The antibody Fv studied here covers a mostly helical surface of a TRASH domain-containing protein from Sulfolobaceae, together with a short loop that carries a phenylalanine and a pair of glutamates. All structures and binding outcomes are computer predictions, not measurements.

Target: MQDPVCKMEVENTTPYRINYRGITYYFCSKGCLDEFKKNLTKYVSPADLNKKIDVKIVYCRPCKYMDRALNLARDILSYFEEVNVELVQGDRGILDIYVNDELVFSRYIEKRFPESEEILKSIGQKLQLARQS

Starting design: VH: EVQLVESGGGLVQPGGSLRLSCAASGYTLSSYRMHWVRQAPGKGLEWVGYNFLSRGSTNYNEKFKGRFTISSDKSKNTAYLQMNSLRAEDTAVYYCSRFDSLTGFDYWGQGTLVTVSS VL: DIQMTQSPSSLSASVGDRVTITCRASQAVSFFLAWYQQKPGKAPKLLIYSADTLQTGVPSRFSGSGSGTDFTLTISSLQPEDFATYYCQERKGRLFTFGQGTKVEIK

Here is the predicted structure of the unmutated complex.
Amino acid sequence: MQDPVCKMEVENTTPYRINYRGITYYFCSKGCLDEFKKNLTKYVSPADLNKKIDVKIVYCRPCKYMDRALNLARDILSYFEEVNVELVQGDRGILDIYVNDELVFSRYIEKRFPESEEILKSIGQKLQLARQS
Amino acid sequence: EVQLVESGGGLVQPGGSLRLSCAASGYTLSSYRMHWVRQAPGKGLEWVGYNFLSRGSTNYNEKFKGRFTISSDKSKNTAYLQMNSLRAEDTAVYYCSRFDSLTGFDYWGQGTLVTVSS
Amino acid sequence: DIQMTQSPSSLSASVGDRVTITCRASQAVSFFLAWYQQKPGKAPKLLIYSADTLQTGVPSRFSGSGSGTDFTLTISSLQPEDFATYYCQERKGRLFTFGQGTKVEIK
Repeated sequence: MQDPVCKMEVENTTPYRINYRGITYYFCSKGCLDEFKKNLTKYVSPADLNKKIDVKIVYCRPCKYMDRALNLARDILSYFEEVNVELVQGDRGILDIYVNDELVFSRYIEKRFPESEEILKSIGQKLQLARQS
Repeated sequence: EVQLVESGGGLVQPGGSLRLSCAASGYTLSSYRMHWVRQAPGKGLEWVGYNFLSRGSTNYNEKFKGRFTISSDKSKNTAYLQMNSLRAEDTAVYYCSRFDSLTGFDYWGQGTLVTVSS
Repeated sequence: DIQMTQSPSSLSASVGDRVTITCRASQAVSFFLAWYQQKPGKAPKLLIYSADTLQTGVPSRFSGSGSGTDFTLTISSLQPEDFATYYCQERKGRLFTFGQGTKVEIK
């Protein structure tokens, strides 16, 4: 493993590590880890960030939308190994789905619940548009 | 342009082993799942499994788990199907195919014939 | 786990005929259903993905429809180059299953 700050080879057993958007970075020291945390954009390649698809599901916990959110997350993770899913509790009837910070579905706007298929298709299209070569 | 070329097929005795190769060109192999699909003479298509190199994952049709191993070599842009404990019913043309997350099996190799016979 | 059954297993048709092939899954599948064409001695070729969307370069006489467990491939006016075997293929999560195939023959 290469420390992204000092470029030294480090073993994957180092206690100095961080996971940022699905990528684990390993460091030779706390100093390198702290420098990375202070200056993420200096050390994290924009191309690596653009290869990741992050899905955020914001769901109303009091409305009992948790099972819907969990089922959607399970479907997404079952179909796409290159996608990360974040579940965020909300209230007041919210069910919002973001793909790479872009809102792709809102219960407030659509006045219905999302079908898994439409969300999966949106994710597949974003993966296809990402440069994977 | 994207091209996939299988090799390593041939005649092998029951109980034997064989390793098939799938050389990819025109794209980076690690960016896509690479699948193996086989077709026995006069029969339909049968999914074998895939390797997804960038995620370090493999998945198999349960029928082949334990006998077949799918792997890839990033430096050679090549996928492999290691077949062990071969049986007569494994006689087939073996294809590799690239899997796109939206469109599916969008590119296929020409296939390589494996014959298991004494 | 999922079984895909195509109907018919084979059919004979003339140039210009409308041909319909069906694919039934043993369980509901997502819209990721695809159709492939295979000519003798050749690799399969993707025709339709997402149940109803034509792959680039596929003639418009091919169309797909269906959802849930029942899917259909239609060739509106059969051409000489369309005599081939057709396969549906489903995806459930990370598992993949082909139908057994439908052979479309002259006459």

Binder residues are marked HC (heavy chain) or LC (light chain) and numbered sequentially along each chain; unmarked residues are the target's. Each mutant is built on the working design, the best so far.

HC Arg55, in CDR-H2, packs against Glu81 and Glu82 and hydrogen-bonds to the Glu81 backbone, but lies near the like-charged Lys52. LC Gly93, in CDR-L3, grazes Ser78 and Tyr79. Is predicted binding lost with HC R55L plus LC G93P?

Result: Yes, predicted binding declines, and no reliable pose emerges. Leucine cannot supply arginine's side-chain hydrogen bonds, and proline restricts the backbone, so either could be responsible.

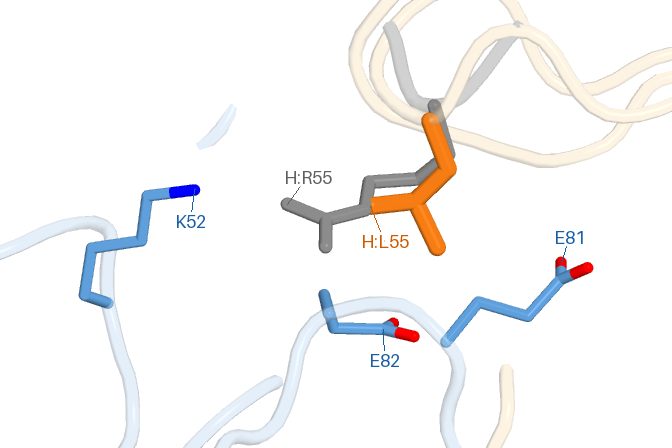
HC R55L, overlaid on the earlier pose beside Lys52, Glu81 and Glu82, with the old side chain gray, the new orange and target residues blue. The close-ups each come from a single predicted structure, whose polar contacts are dashed; the discussion ignores those that don't recur across predictions.

LC Lys92, in CDR-L3, only brushes Tyr79. Is the LC K92M mutant predicted to bind more strongly or more weakly than the working design?

Result: Much more weakly, with the model unable to place it confidently. So slight an original contact does not explain the drop.

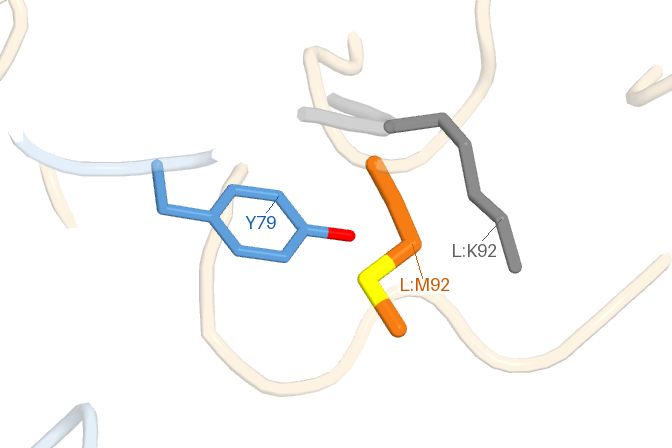
LC K92M beside Tyr79.

HC Thr103, in CDR-H3, lightly touches Gln128. Is HC T103P tolerated without loss of predicted affinity?

Result: Yes, predicted affinity is essentially unchanged, and the working design stands. Proline stays marginal to the interface. HC Asp100 gains packing on Arg131, while hydrogen bonds from HC Ser101 to Glu82 and LC Ser30 to Tyr79 disappear.

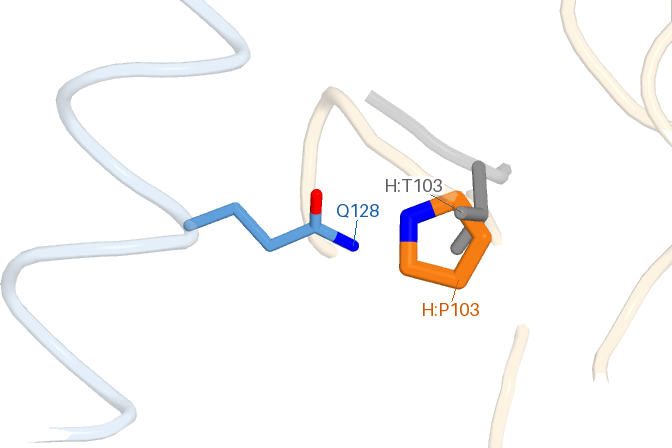
HC T103P beside Gln128.

HC Arg33, in CDR-H1, forms salt bridges with Glu81 and Glu82, and LC Val29, in CDR-L1, grazes Glu117. Is the mutant combining HC R33K and LC V29Y a poorer predicted binder?

Result: No, it is predicted to bind better and becomes the working design. HC Lys33 pairs with Glu81 alone, and LC Tyr29 just reaches Tyr79. HC Ser101 trades its Glu82 hydrogen bond for one to Arg131 and packs on Leu127. Closer CDR-H3 contact may help, but neither mutation can be credited separately.

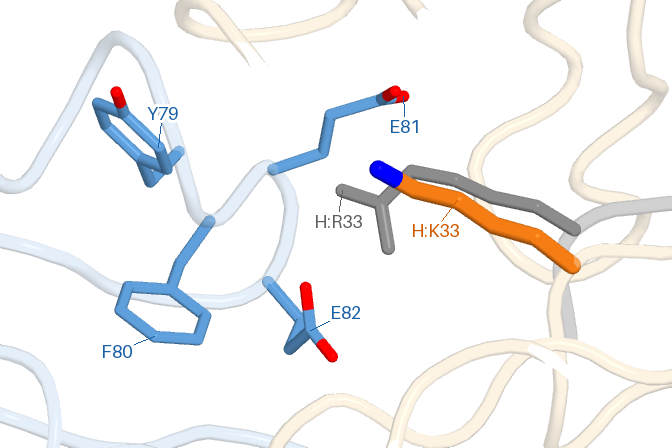
HC R33K with Tyr79, Phe80, Glu81 and Glu82.

LC Phe31, in CDR-L1, now rests against Tyr79, Ser116, Glu117 and Leu120. Is predicted binding lost with LC F31L?

Result: No, predicted binding improves, and the mutation is kept. LC Leu31 packs on Glu117, Leu120 and Lys121, and its backbone hydrogen-bonds to Glu117. LC Tyr29 now packs on Tyr79 and Glu117 and hydrogen-bonds to Asp75, although HC Ser101 loses its Leu127 and Arg131 contacts. The smaller side chain probably lets CDR-L1 settle against the helices.

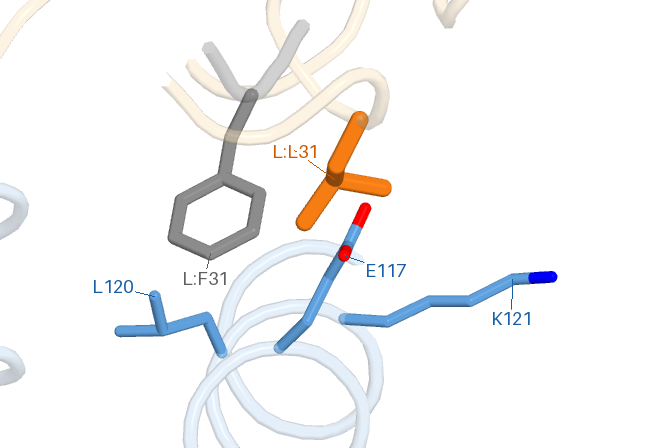
LC F31L near Glu117, Leu120 and Lys121, with the old binder overlaid on the new pose.

LC Phe32, next along CDR-L1, packs against Tyr79, Phe80 and Leu120. Is the LC F32I mutant a stronger or weaker predicted binder?

Result: Far weaker in the prediction, with no dependable pose. A short, branched side chain probably cannot cover this hydrophobic patch as a flat ring does.

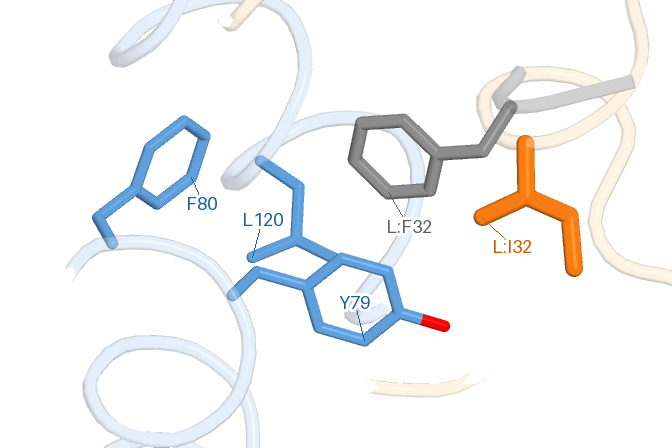
LC F32I with Tyr79, Phe80 and Leu120.

LC Lys92 still only brushes Tyr79. Is LC K92M tolerated in the current working design without loss of predicted affinity?

Result: Yes, predicted affinity holds level, though the mutation is not adopted. Methionine makes the same faint contact. The contrast with its earlier outcome suggests that the improved interface cushions the change.

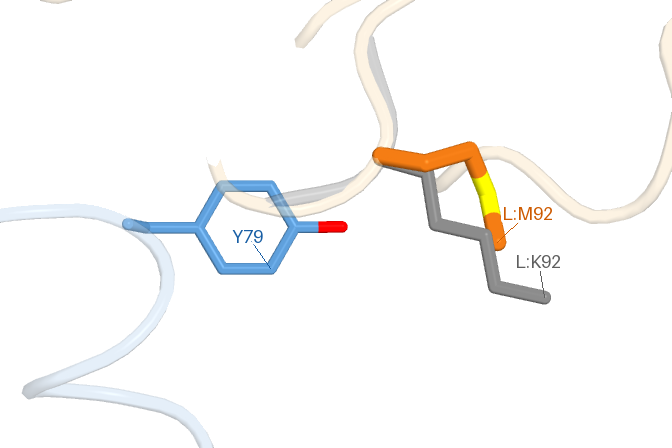
LC K92M beside Tyr79.

The backbone of LC Gly93 now hydrogen-bonds to Tyr79. Is the mutant carrying LC G93P alone a poorer predicted binder?

Result: Yes, it is predicted to be much poorer. Proline packs on Ser78 and Tyr79, but the backbone bond is gone, and LC Arg94 loses its Leu77 backbone bond and its packing on Glu81. New hydrogen bonds elsewhere do not compensate. CDR-L3 probably needs glycine's flexibility or its amide hydrogen, both of which proline lacks.

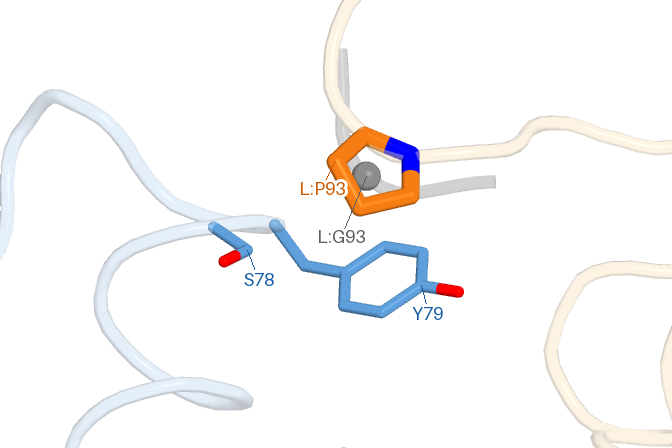
LC G93P with Ser78 and Tyr79.

HC Leu102, in CDR-H3, lies against Gly124, Gln125 and Gln128. Is predicted binding lost with HC L102I?

Result: No, predicted binding is preserved, and the working design stays. Isoleucine gives up Gln125, while HC Ser101 hydrogen-bonds to the Gly124 backbone and HC Thr103 to Gln128. Either aliphatic shape seems to suit this stretch of helix.

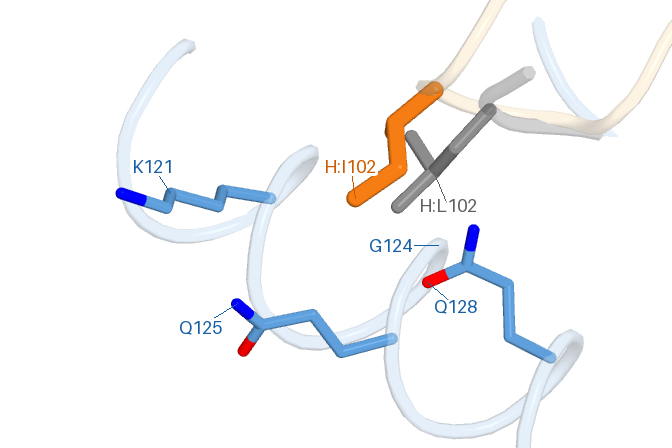
HC L102I near Gly124, Gln125 and Gln128.

HC Tyr32, in CDR-H1, packs on Arg131. Is the HC Y32I mutant a stronger or weaker predicted binder?

Result: Neither; it is predicted to be on par and is not retained. Isoleucine also packs on Arg131, suggesting that this contact needs no aromatic ring.

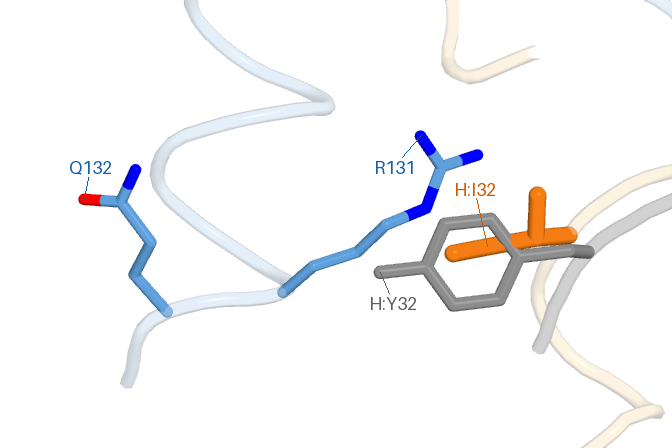
HC Y32I with Arg131 and Gln132.

LC Phe32 remains against Tyr79, Phe80 and Leu120. Is LC F32L tolerated without loss of predicted affinity?

Result: No, predicted affinity falls sharply, and the pose is uncertain. Leucine fares as isoleucine does, so the ring's size and shape appear to matter beyond hydrophobicity alone.

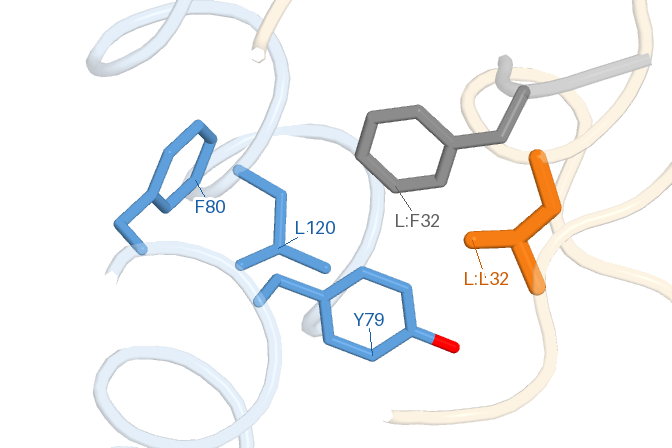
LC F32L with Tyr79, Phe80 and Leu120.

HC Phe52, in CDR-H2, packs against Glu81 and Glu82. Is the HC F52Y mutant a poorer predicted binder?

Result: No, the model finds it equivalent, leaving the working design unchanged. Tyrosine keeps the packing and adds hydrogen bonds to Glu82 and Arg131, while HC Ser101 loses its packing on Phe80. The new bonds may merely replace those made with water.

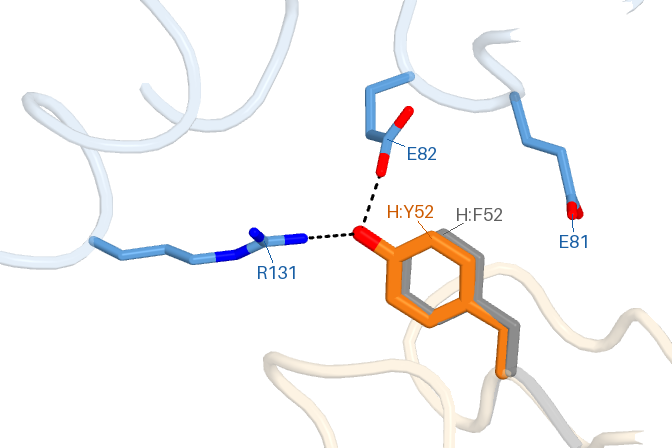
HC F52Y with Glu81, Glu82 and Arg131.

HC Phe99, in CDR-H3, makes no consistent contact with the target. Is predicted binding lost with HC F99L?

Result: No, predicted binding strengthens, and this becomes the working design. Leucine also stays clear of the target, but HC Ser101 now packs on Gly124 and Leu127 and hydrogen-bonds to the Gly124 backbone, while LC Arg94 loses its Leu77 bond. The benefit is probably indirect, through the way CDR-H3 sits.

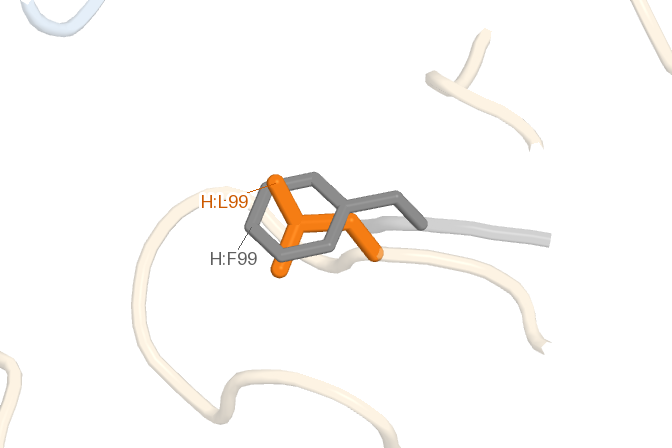
HC F99L, with no target residue near enough to draw.

HC Tyr32 packs on Arg131, while LC Leu31 contacts Glu117, Leu120 and Lys121 and bonds to Glu117 through its backbone. Is the mutant combining HC Y32L and LC L31P a stronger or weaker predicted binder?

Result: It is predicted to be much weaker. Both new residues keep their packing, and HC Asp100 gains a salt bridge with Arg131. However, the backbone bonds from LC positions 30 and 31 to Glu117 vanish, as do the bonds from LC Tyr29 to Asp75 and HC Ser31 to Arg131. Proline, lacking an amide hydrogen, is the likelier cause, though neither mutation is tested alone.

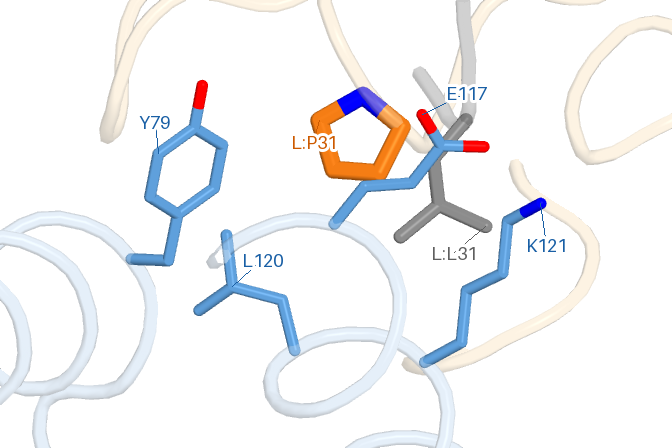
LC L31P with Tyr79, Glu117, Leu120 and Lys121.

HC Thr103 still only skims Gln128. Is HC T103K tolerated without loss of predicted affinity?

Result: Yes, predicted affinity is about the same, and the working design stays. Lysine, like proline before it, hardly engages Gln128, which probably explains the position's tolerance.

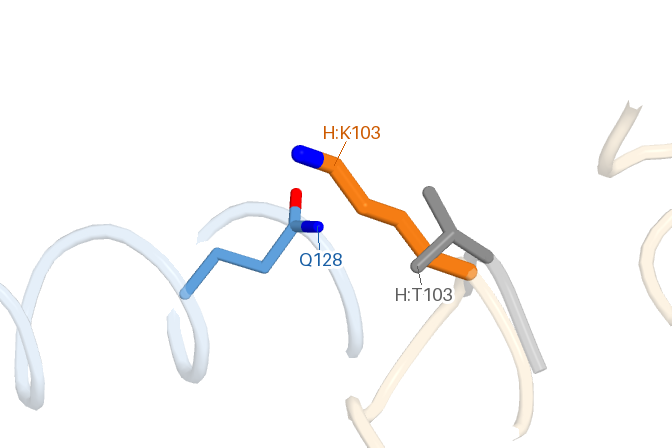
HC T103K beside Gln128.

The best design therefore carries HC R33K, HC F99L, LC V29Y and LC F31L. It is predicted to bind far better than the starting design, with a confidently modelled interface.

Final design: VH: EVQLVESGGGLVQPGGSLRLSCAASGYTLSSYKMHWVRQAPGKGLEWVGYNFLSRGSTNYNEKFKGRFTISSDKSKNTAYLQMNSLRAEDTAVYYCSRLDSLTGFDYWGQGTLVTVSS VL: DIQMTQSPSSLSASVGDRVTITCRASQAYSLFLAWYQQKPGKAPKLLIYSADTLQTGVPSRFSGSGSGTDFTLTISSLQPEDFATYYCQERKGRLFTFGQGTKVEIK

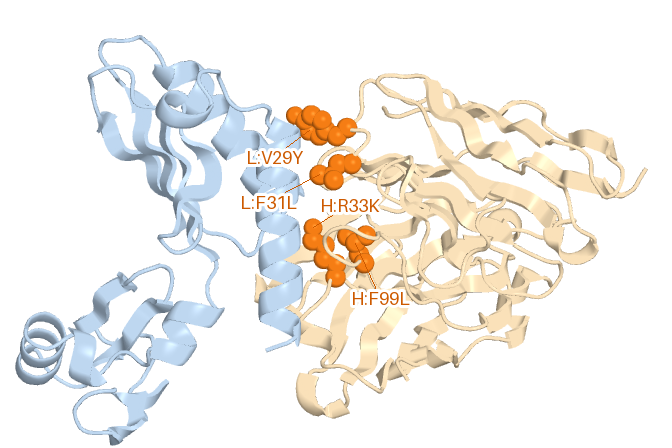
The final complex, with the target pale blue, the binder pale orange and side chains that differ from the start as orange spheres.

The predictions favor a binder that covers Tyr79, Phe80 and Leu120 with an aromatic ring at LC position 32 and surrounds Glu81 with positive charges and hydrogen-bond donors: HC Lys33, Tyr50, Arg55 and Ser57, plus LC Arg94. They favor leucine over phenylalanine at LC position 31, where the backbone bonds to Glu117, with LC Tyr29 reaching Asp75 and LC Gly93 bonding to Tyr79. Along Gly124 to Gln128, they favor leucine or isoleucine at HC position 102, with HC Leu99 apparently helping HC Ser101 into place.

HC positions 32, 52 and 103 accept some variation without predicted gain, while the tolerance of LC position 92 depends on the rest of the design. The predictions argue against leucine or isoleucine at LC position 32, proline at LC position 93 and, less certainly, proline at LC position 31.